Substitutions in a minibinder against 5-formyltetrahydrofolate cyclo-ligase

The site on 5-formyltetrahydrofolate cyclo-ligase poses a mixed chemical problem: aromatic and aliphatic side chains lie beside charged groups and the exposed backbone of a glycine-rich loop. A 76-residue helical minibinder has to accommodate them all at once. Every structure and every effect on binding described here is a computational prediction, not a measurement.

Target sequence: MQDHTEQKSRLRSKLRQSRDLMDESTRQQVMTEINVVTKRELERLRQDKWKLGSKQLMIFSYLSYGSEASTAFLFEEGWKHGDRMLAPKVQANPARMELRRVLGEQDIQPGIWGIPEPKNSCELLQPESWPDIDLVIVPGLGYDLHGGRIGYGGGYYDRFAETLAAKCAMTDKRPLMAAFVLPGQLQDEIPMDPLDLRIDLLMTTEGILHIE

Starting binder sequence: KSEVQRQLDAAEEDLKEDVPQDIMDDLKDALYELEDKGYGEDEDKLKEAIKKVGEKNGFPEFEKLVYQSFARMFRS

Folding the sequences together gives this model.
């Protein structure tokens, strides 16, 4: 298998610069449109889960900052409907993400290098329960129509996905892995290594793109 | 590699078009010195060093650019 390190490095630089230069009002308008699409998908997911006897979605998503696609509406919508909303807290030794339940903005604090994160007092979701997550919103720089995703190279979400896959192998459940797609982030083909996280659906201004 | 080394390697590539190499080299020197003294996980000392490199080089946006670059590693 060919090593994609140089290809990924060049692509990350291109995509990061494009996103960082996007004007704030344009980003807000795009997210307004994506939020309509997201709300519709959440309603569909709730209806499907209601048929299985549950009213509550369990959703894991990053807490957006800077030039990232905003997740504020997602969290507000989830809280409004009583969904179990989870956000990541990065830990050291070993370097990993913890998933913690946030009940509102009061549970969110500035973390290292300014990243918003849950407070330490927030309820931890153990990895054994990760297969019960209905939807994961994964951050990234670029995506393709084959489930490809490229992030910043730290491997946190890829390691999350690896652990998740191991836990899901012992159950009949698996979360839907989704991403918000900003203008310029959809690529013809993302270079992918075998263990890289793959996306199941893309939330775009044009609608939901389901990856087969 | 240590966390400081990973962050600096990533930031050097990430900021290649935004930060002159001589300024990036100053940052690497400053943070490796802190690591050698056992302060590699001391966020306050790392932040102070980043600020001082920006001030020394007359680069007012440097601190923000470095913080954003370091933060991006946690979105991967």
């Amino acid at each position: 298998m060919q090593d994609h390190t140089e290809q990924k490095s060049r692509l990350r630089s291109k995509l990061r610069q494009s996103r960082d230069l996007m004007d704030e009002s344009t980003r807000q308008q795009v997210m307004t449109e994506i939020n309509v699409v997201t709300k519709r998908e959440l309603e569909r997911l709730r209806q499907d889960k209601w048929k299985l006897g549950s009213k509550q979605l369990m959703i894991f998503s990053y807490l957006s900052y800077g030039s990232e696609a905003s997740t504020a509406f997602l969290f507000e919508e989830g809280w409004k409907h009583g969904d179990r909303m989870l956000a990541p807290k990065v830990q050291a030794n070993p370097a990993r993400m913890e998933l913690r339940r946030v009940l509102g903005e009061q549970d969110i604090q500035p973390g290292i290098w300014g990243i918003p994160e849950p407070k330490n007092s927030c309820e931890l979701l153990q990895p054994e329960s990760w297969p019960d997550i209905d939807l994961v919103i994964v951050p990234g720089l670029g995506y393709d129509l084959h489930g490809g995703r490229i992030g910043y190279g730290g491997g946190y979400y890829d390691r999350f996905a690896e652990t998740l896959a191991a836990k899901c192998a012992m159950t009949d459940k698996r979360p839907l892995m989704a991403a918000f797609v900003l203008p310029g982030q959809l690529q013809d083909e993302i270079p992918m290594d075998p263990l890289d996280l793959r996306i199941d659906l893309l939330m775009t201004t044009e609608g939901i793109l389901h990856i087969e | 590699k240590s966390e400081v080394q990973r962050q600096l390697d990533a930031a050097e590539e990430d900021l290649k078009e935004d930060v002159p190499q001589d300024i990036m080299d100053d940052l690497k020197d400053a943070l490796y010195e802190l690591e050698d003294k056992g302060y590699g996980e001391d966020e306050d000392k790392l932040k102070e060093a980043i600020k001082k490199v920006g001030e020394k080089n007359g680069f007012p946006e440097f601190e923000k650019l470095v913080y954003q670059s370091f933060a991006r590693m946690f979105r991967s």

Round 1 combines Q to F at position 68, F to W at position 74 and S to D at position 76, and the modeled complex is greatly destabilized. In the starting binder, Q68 in helix 4 grazes target Y65, F74 sits among target V90, I112, W113, I115 and Y156, and the terminal S76 hydrogen-bonds to the glycine-rich loop. The variant cannot be placed reliably. A larger ring or an added charge may fit poorly, but the effects cannot be separated.

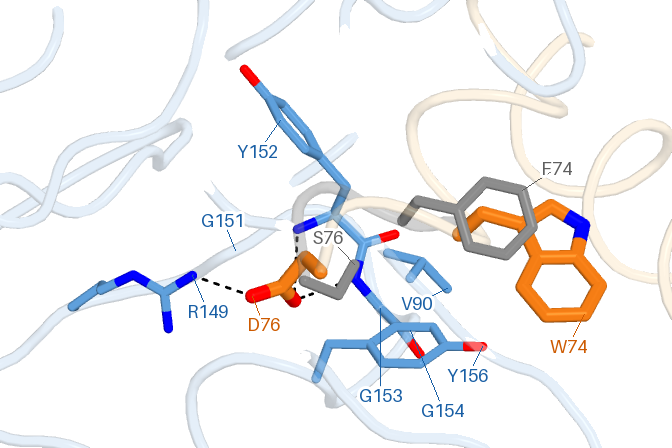
S to D at position 76 and F to W at position 74 near target V90, Y152 and Y156, with old side chains gray, new ones orange and target residues blue. Throughout, dashed lines are the polar contacts of just the one model drawn; some don't hold up in repeat predictions, and the text doesn't count them.

Round 2 changes R to T at position 75, and the predicted hold on the target is far looser. Binder R75, in helix 4, forms a salt bridge with target E68, hydrogen-bonds to the L63 backbone and lies against Y62, Y65, P139 and Y152. Threonine gives no dependable binding mode, probably because it is too short to reach across this surface.

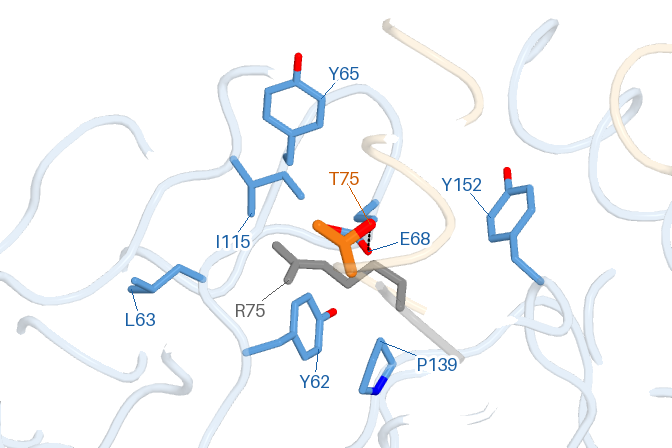
R to T at position 75, with target L63, Y65, E68 and Y152.

With A to F at position 71 in round 3, predicted binding comes out far weaker than for the best design so far. The methyl of binder A71, also in helix 4, rests against target Y65 and I115. The variant has no well-defined position on the target, suggesting that there is no room for a ring.

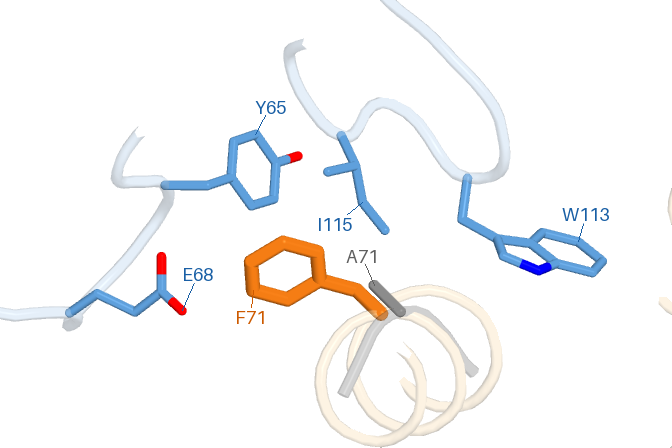
A to F at position 71, with target Y65, W113 and I115.

In round 4, incorporating D to E at position 14, F to W at position 74 and R to K at position 75 is expected to reduce affinity sharply. Binder D14, in helix 1, originally forms a salt bridge with target R16. Although charge and aromatic character are conserved, no reliable complex emerges, so shape probably matters at one or more of these positions.

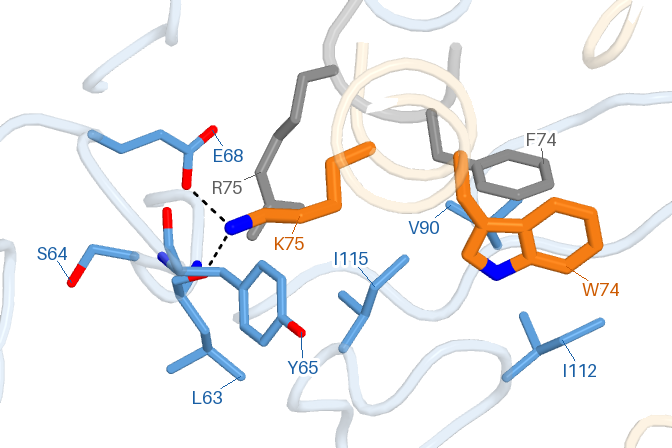
R to K at position 75 and F to W at position 74, with target Y65, E68, V90 and I115.

Round 5 introduces L to D at position 46 and F to E at position 74, which greatly lowers predicted affinity. Binder L46, in helix 3, and F74 both originally touch target W113. The variant's placement is uncertain, plausibly because carboxylates are costly to bury against a nonpolar surface.

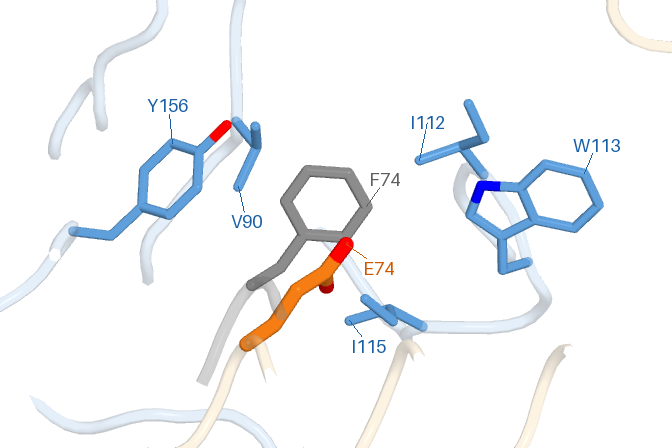
F to E at position 74, laid onto the earlier design's pose, with target V90, W113 and I115.

Round 6 tests E to D at position 33, Y to M at position 67 and Q to G at position 68, and is predicted to come out about level with the best design so far. Binder position 33, in helix 2, makes no lasting target contact in either form. Methionine in helix 4 keeps the tyrosine's contact with target W113, and position 68 still only brushes target Y65. These substitutions are not kept.

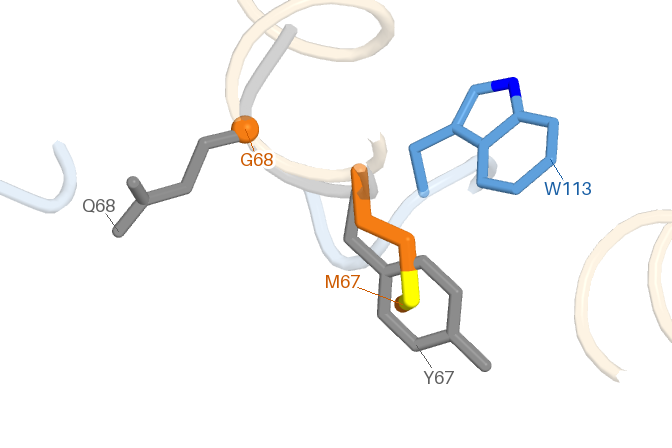
Y to M at position 67 and Q to G at position 68, with target W113.

When D to T at position 14 and E to M at position 43 are modeled in round 7, the complex is essentially unaffected. Threonine still touches target R16 but loses the salt bridge and backbone hydrogen bond. Methionine in helix 3 keeps the contact with target I112 and also reaches W113. Loss and gain may cancel, and the starting binder remains the best design so far.

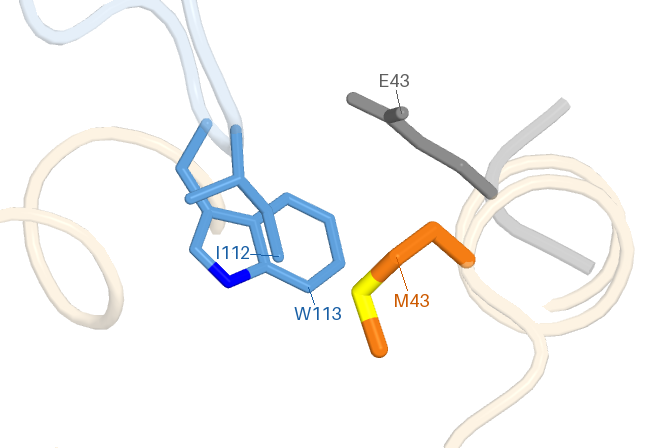
E to M at position 43, with target I112 and W113.

Round 8 changes R to I at position 72, and the computed hold is far looser. Binder R72, in helix 4, lies against target Y152 and R16, despite sharing the latter's charge. Isoleucine removes that charge, yet leaves no trustworthy bound structure. The long side chain's packing may be worth more than the repulsion costs.

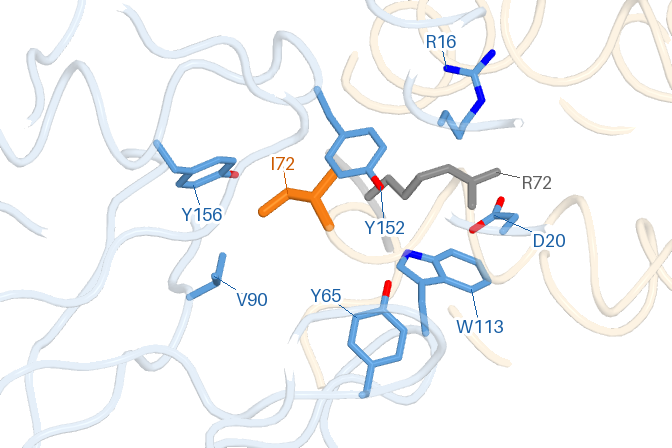
R to I at position 72, laid onto the earlier design's pose, with target R16, D20 and Y152.

With E to D at position 13 and M to A at position 73 in round 9, predicted binding comes out stronger. Binder D13, in helix 1, keeps the hydrogen bond to target S9 and adds salt bridges to R12 and R16, plus a backbone hydrogen bond to R16. Position 73, in helix 4, only skims the target's glycine-rich loop before and after. The new charge pairing is a plausible cause, though neither substitution is tested alone. Both are carried forward.

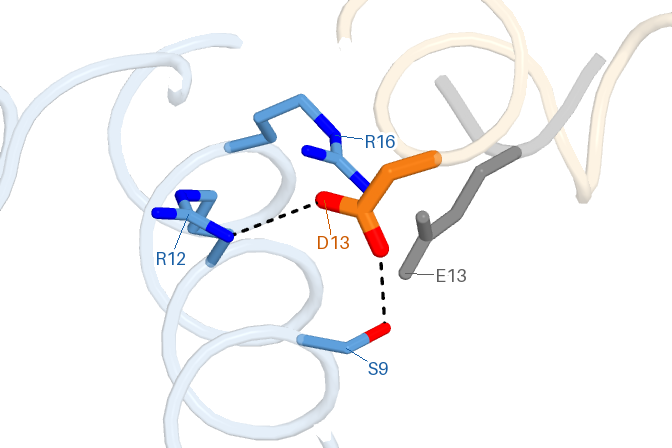
E to D at position 13, with target S9, R12 and R16.

In round 10, incorporating A to F at position 10 and R to M at position 75 is expected to reduce affinity. Binder F10, in helix 1, covers target Y152, G153 and G154, which alanine hardly reaches. M75 lies against target Y65, E68, I115 and Y152 but lacks the arginine's salt bridge and hydrogen bonds, a loss that may outweigh the added packing.

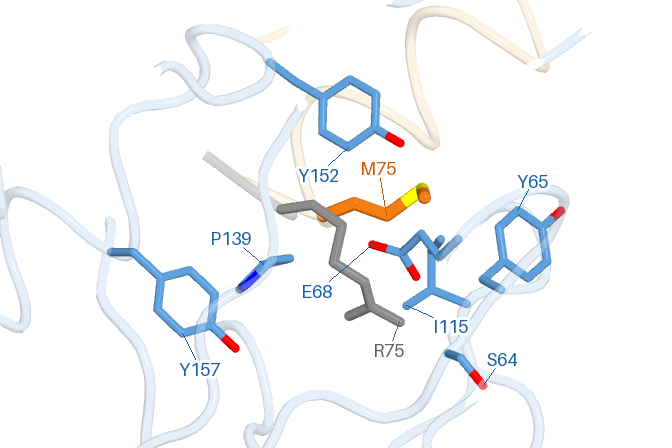
R to M at position 75, with target Y65, E68, I115 and Y152.

Round 11 introduces R to M at position 75 alone, which greatly lowers predicted affinity. Methionine touches target Y65, E68 and I115, again without the polar bonds. The milder loss in round 10 suggests that binder F10 partly compensates.

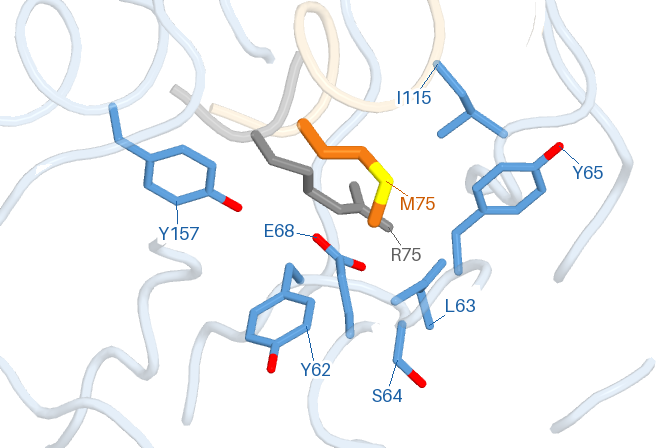
R to M at position 75, with target L63, Y65, E68 and I115.

Round 12 tests A to I at position 71, which is predicted to fall far behind the best design so far. Alanine here contacts target Y65, whereas isoleucine yields no credible placement. As with phenylalanine, crowding is the likely reason.

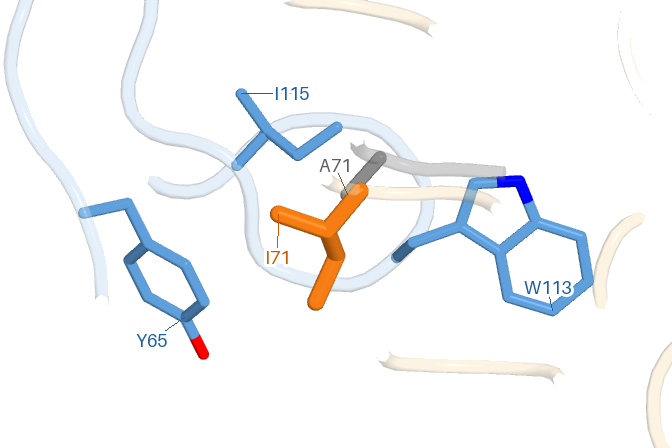
A to I at position 71, with target Y65, W113 and I115.

When A to F at position 10, A to M at position 73 and R to M at position 75 are modeled in round 13, the complex is stabilized, and all three are carried forward. Binder F10 and M75 touch the same target residues as in round 10, and binder E43 gains a hydrogen bond to the backbone of target W113. The only sequence difference from round 10 is the restored M73, which therefore turns a loss into a gain in this background. Its faint contact with target G154 and Y156 does not explain why.

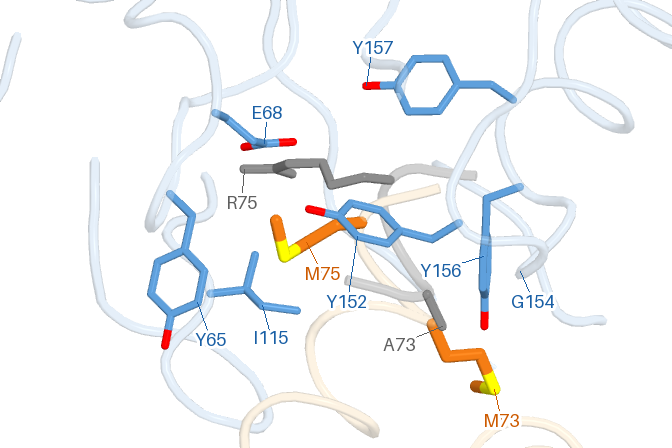
R to M at position 75 and A to M at position 73, with target Y65, E68, G154 and Y156.

Round 14 changes F to I at position 74, and the predicted hold is looser. Isoleucine retains contact with target V90 and I115 but loses I112, W113 and Y156, and the hydrogen bonds from binder Q7 and E43 to target W113 disappear. Nonpolar character alone seems insufficient without the breadth of the phenyl ring, and F74 stays.

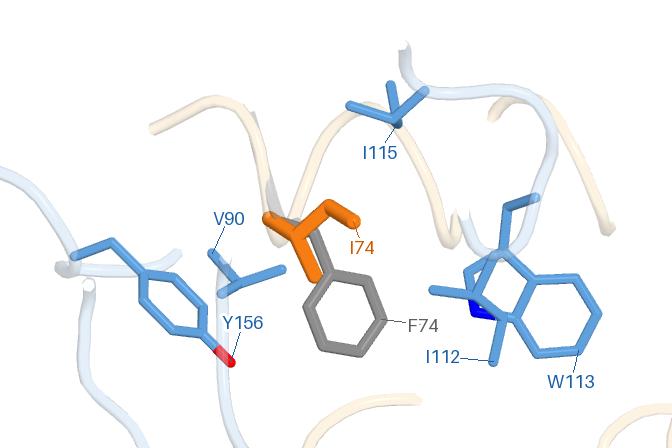
F to I at position 74, with target V90, I112, W113, I115 and Y156.

With Y to I at position 67 in round 15, computed binding comes out stronger, and the substitution is kept. Both side chains rest on target W113, and binder I50 loses its contact with that residue, so the contacts do not account for the gain. A compact branched side chain may simply fit better there.

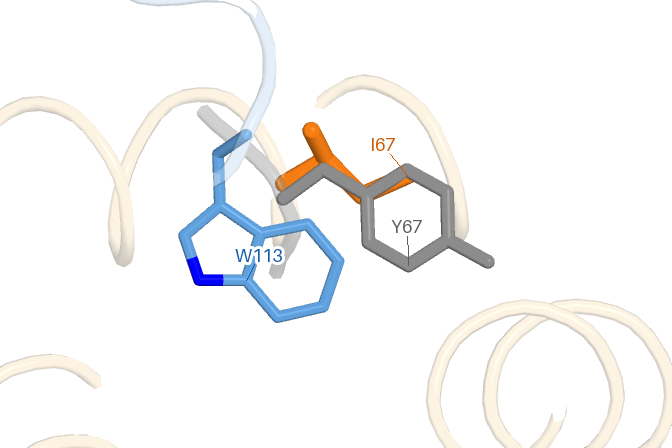
Y to I at position 67, with target W113.

In round 16, incorporating E to L at position 3 is expected to boost affinity. Near the start of helix 1, glutamate scarcely meets target A92, whereas leucine settles against it. Binder F74 also gains contact with A92, and binder R6 hydrogen-bonds to the A92 backbone. A nonpolar partner probably suits the alanine methyl better, and L3 is kept.

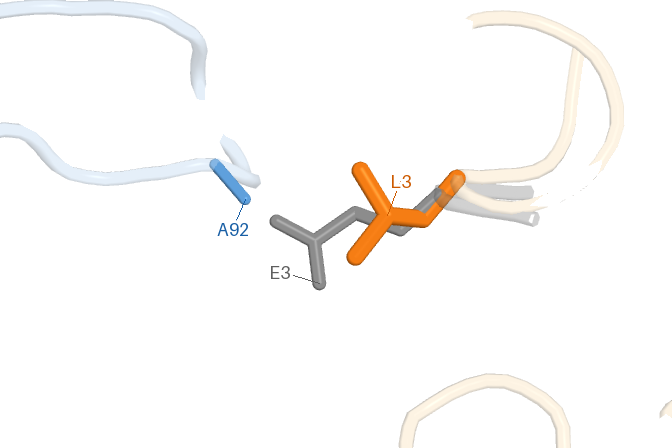
E to L at position 3, with target A92.

The best design overall is that of round 16, which is predicted to bind far better than the start and differs from it by L3, F10, D13, I67 and M75.

Final binder sequence: KSLVQRQLDFAEDDLKEDVPQDIMDDLKDALYELEDKGYGEDEDKLKEAIKKVGEKNGFPEFEKLVIQSFARMFMS

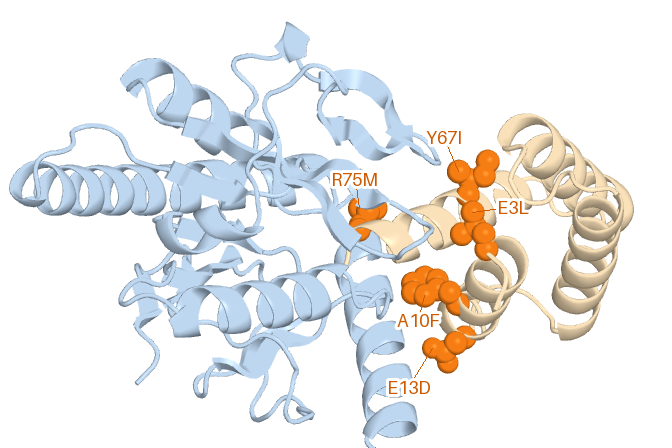
The whole final complex, with the target pale blue, the binder pale orange and side chains that differ from the start as orange spheres.

The predictions favor an interface carried by the binder's helix 4 and terminus: phenylalanine at 74 in the target's hydrophobic patch, a small residue at 71, arginine at 72, and S76 along the glycine-rich loop. Binder L46, I67 and F70 supply nonpolar surface around target W113. In helix 1, the favored designs place leucine at 3 against target A92, an aromatic ring at 10 over Y152 and G153, and aspartates at 13 and 14 near S9 and R16. Binder position 75 appears to need a long side chain, with methionine coming out ahead of arginine only in the company of both F10 and M73. The predictions disfavor bulk at 71, isoleucine at 72 or 74, and threonine at 75. Tryptophan at 74 and acidic residues at 46, 74 or 76 also warrant caution, although they appear only in combination with other substitutions.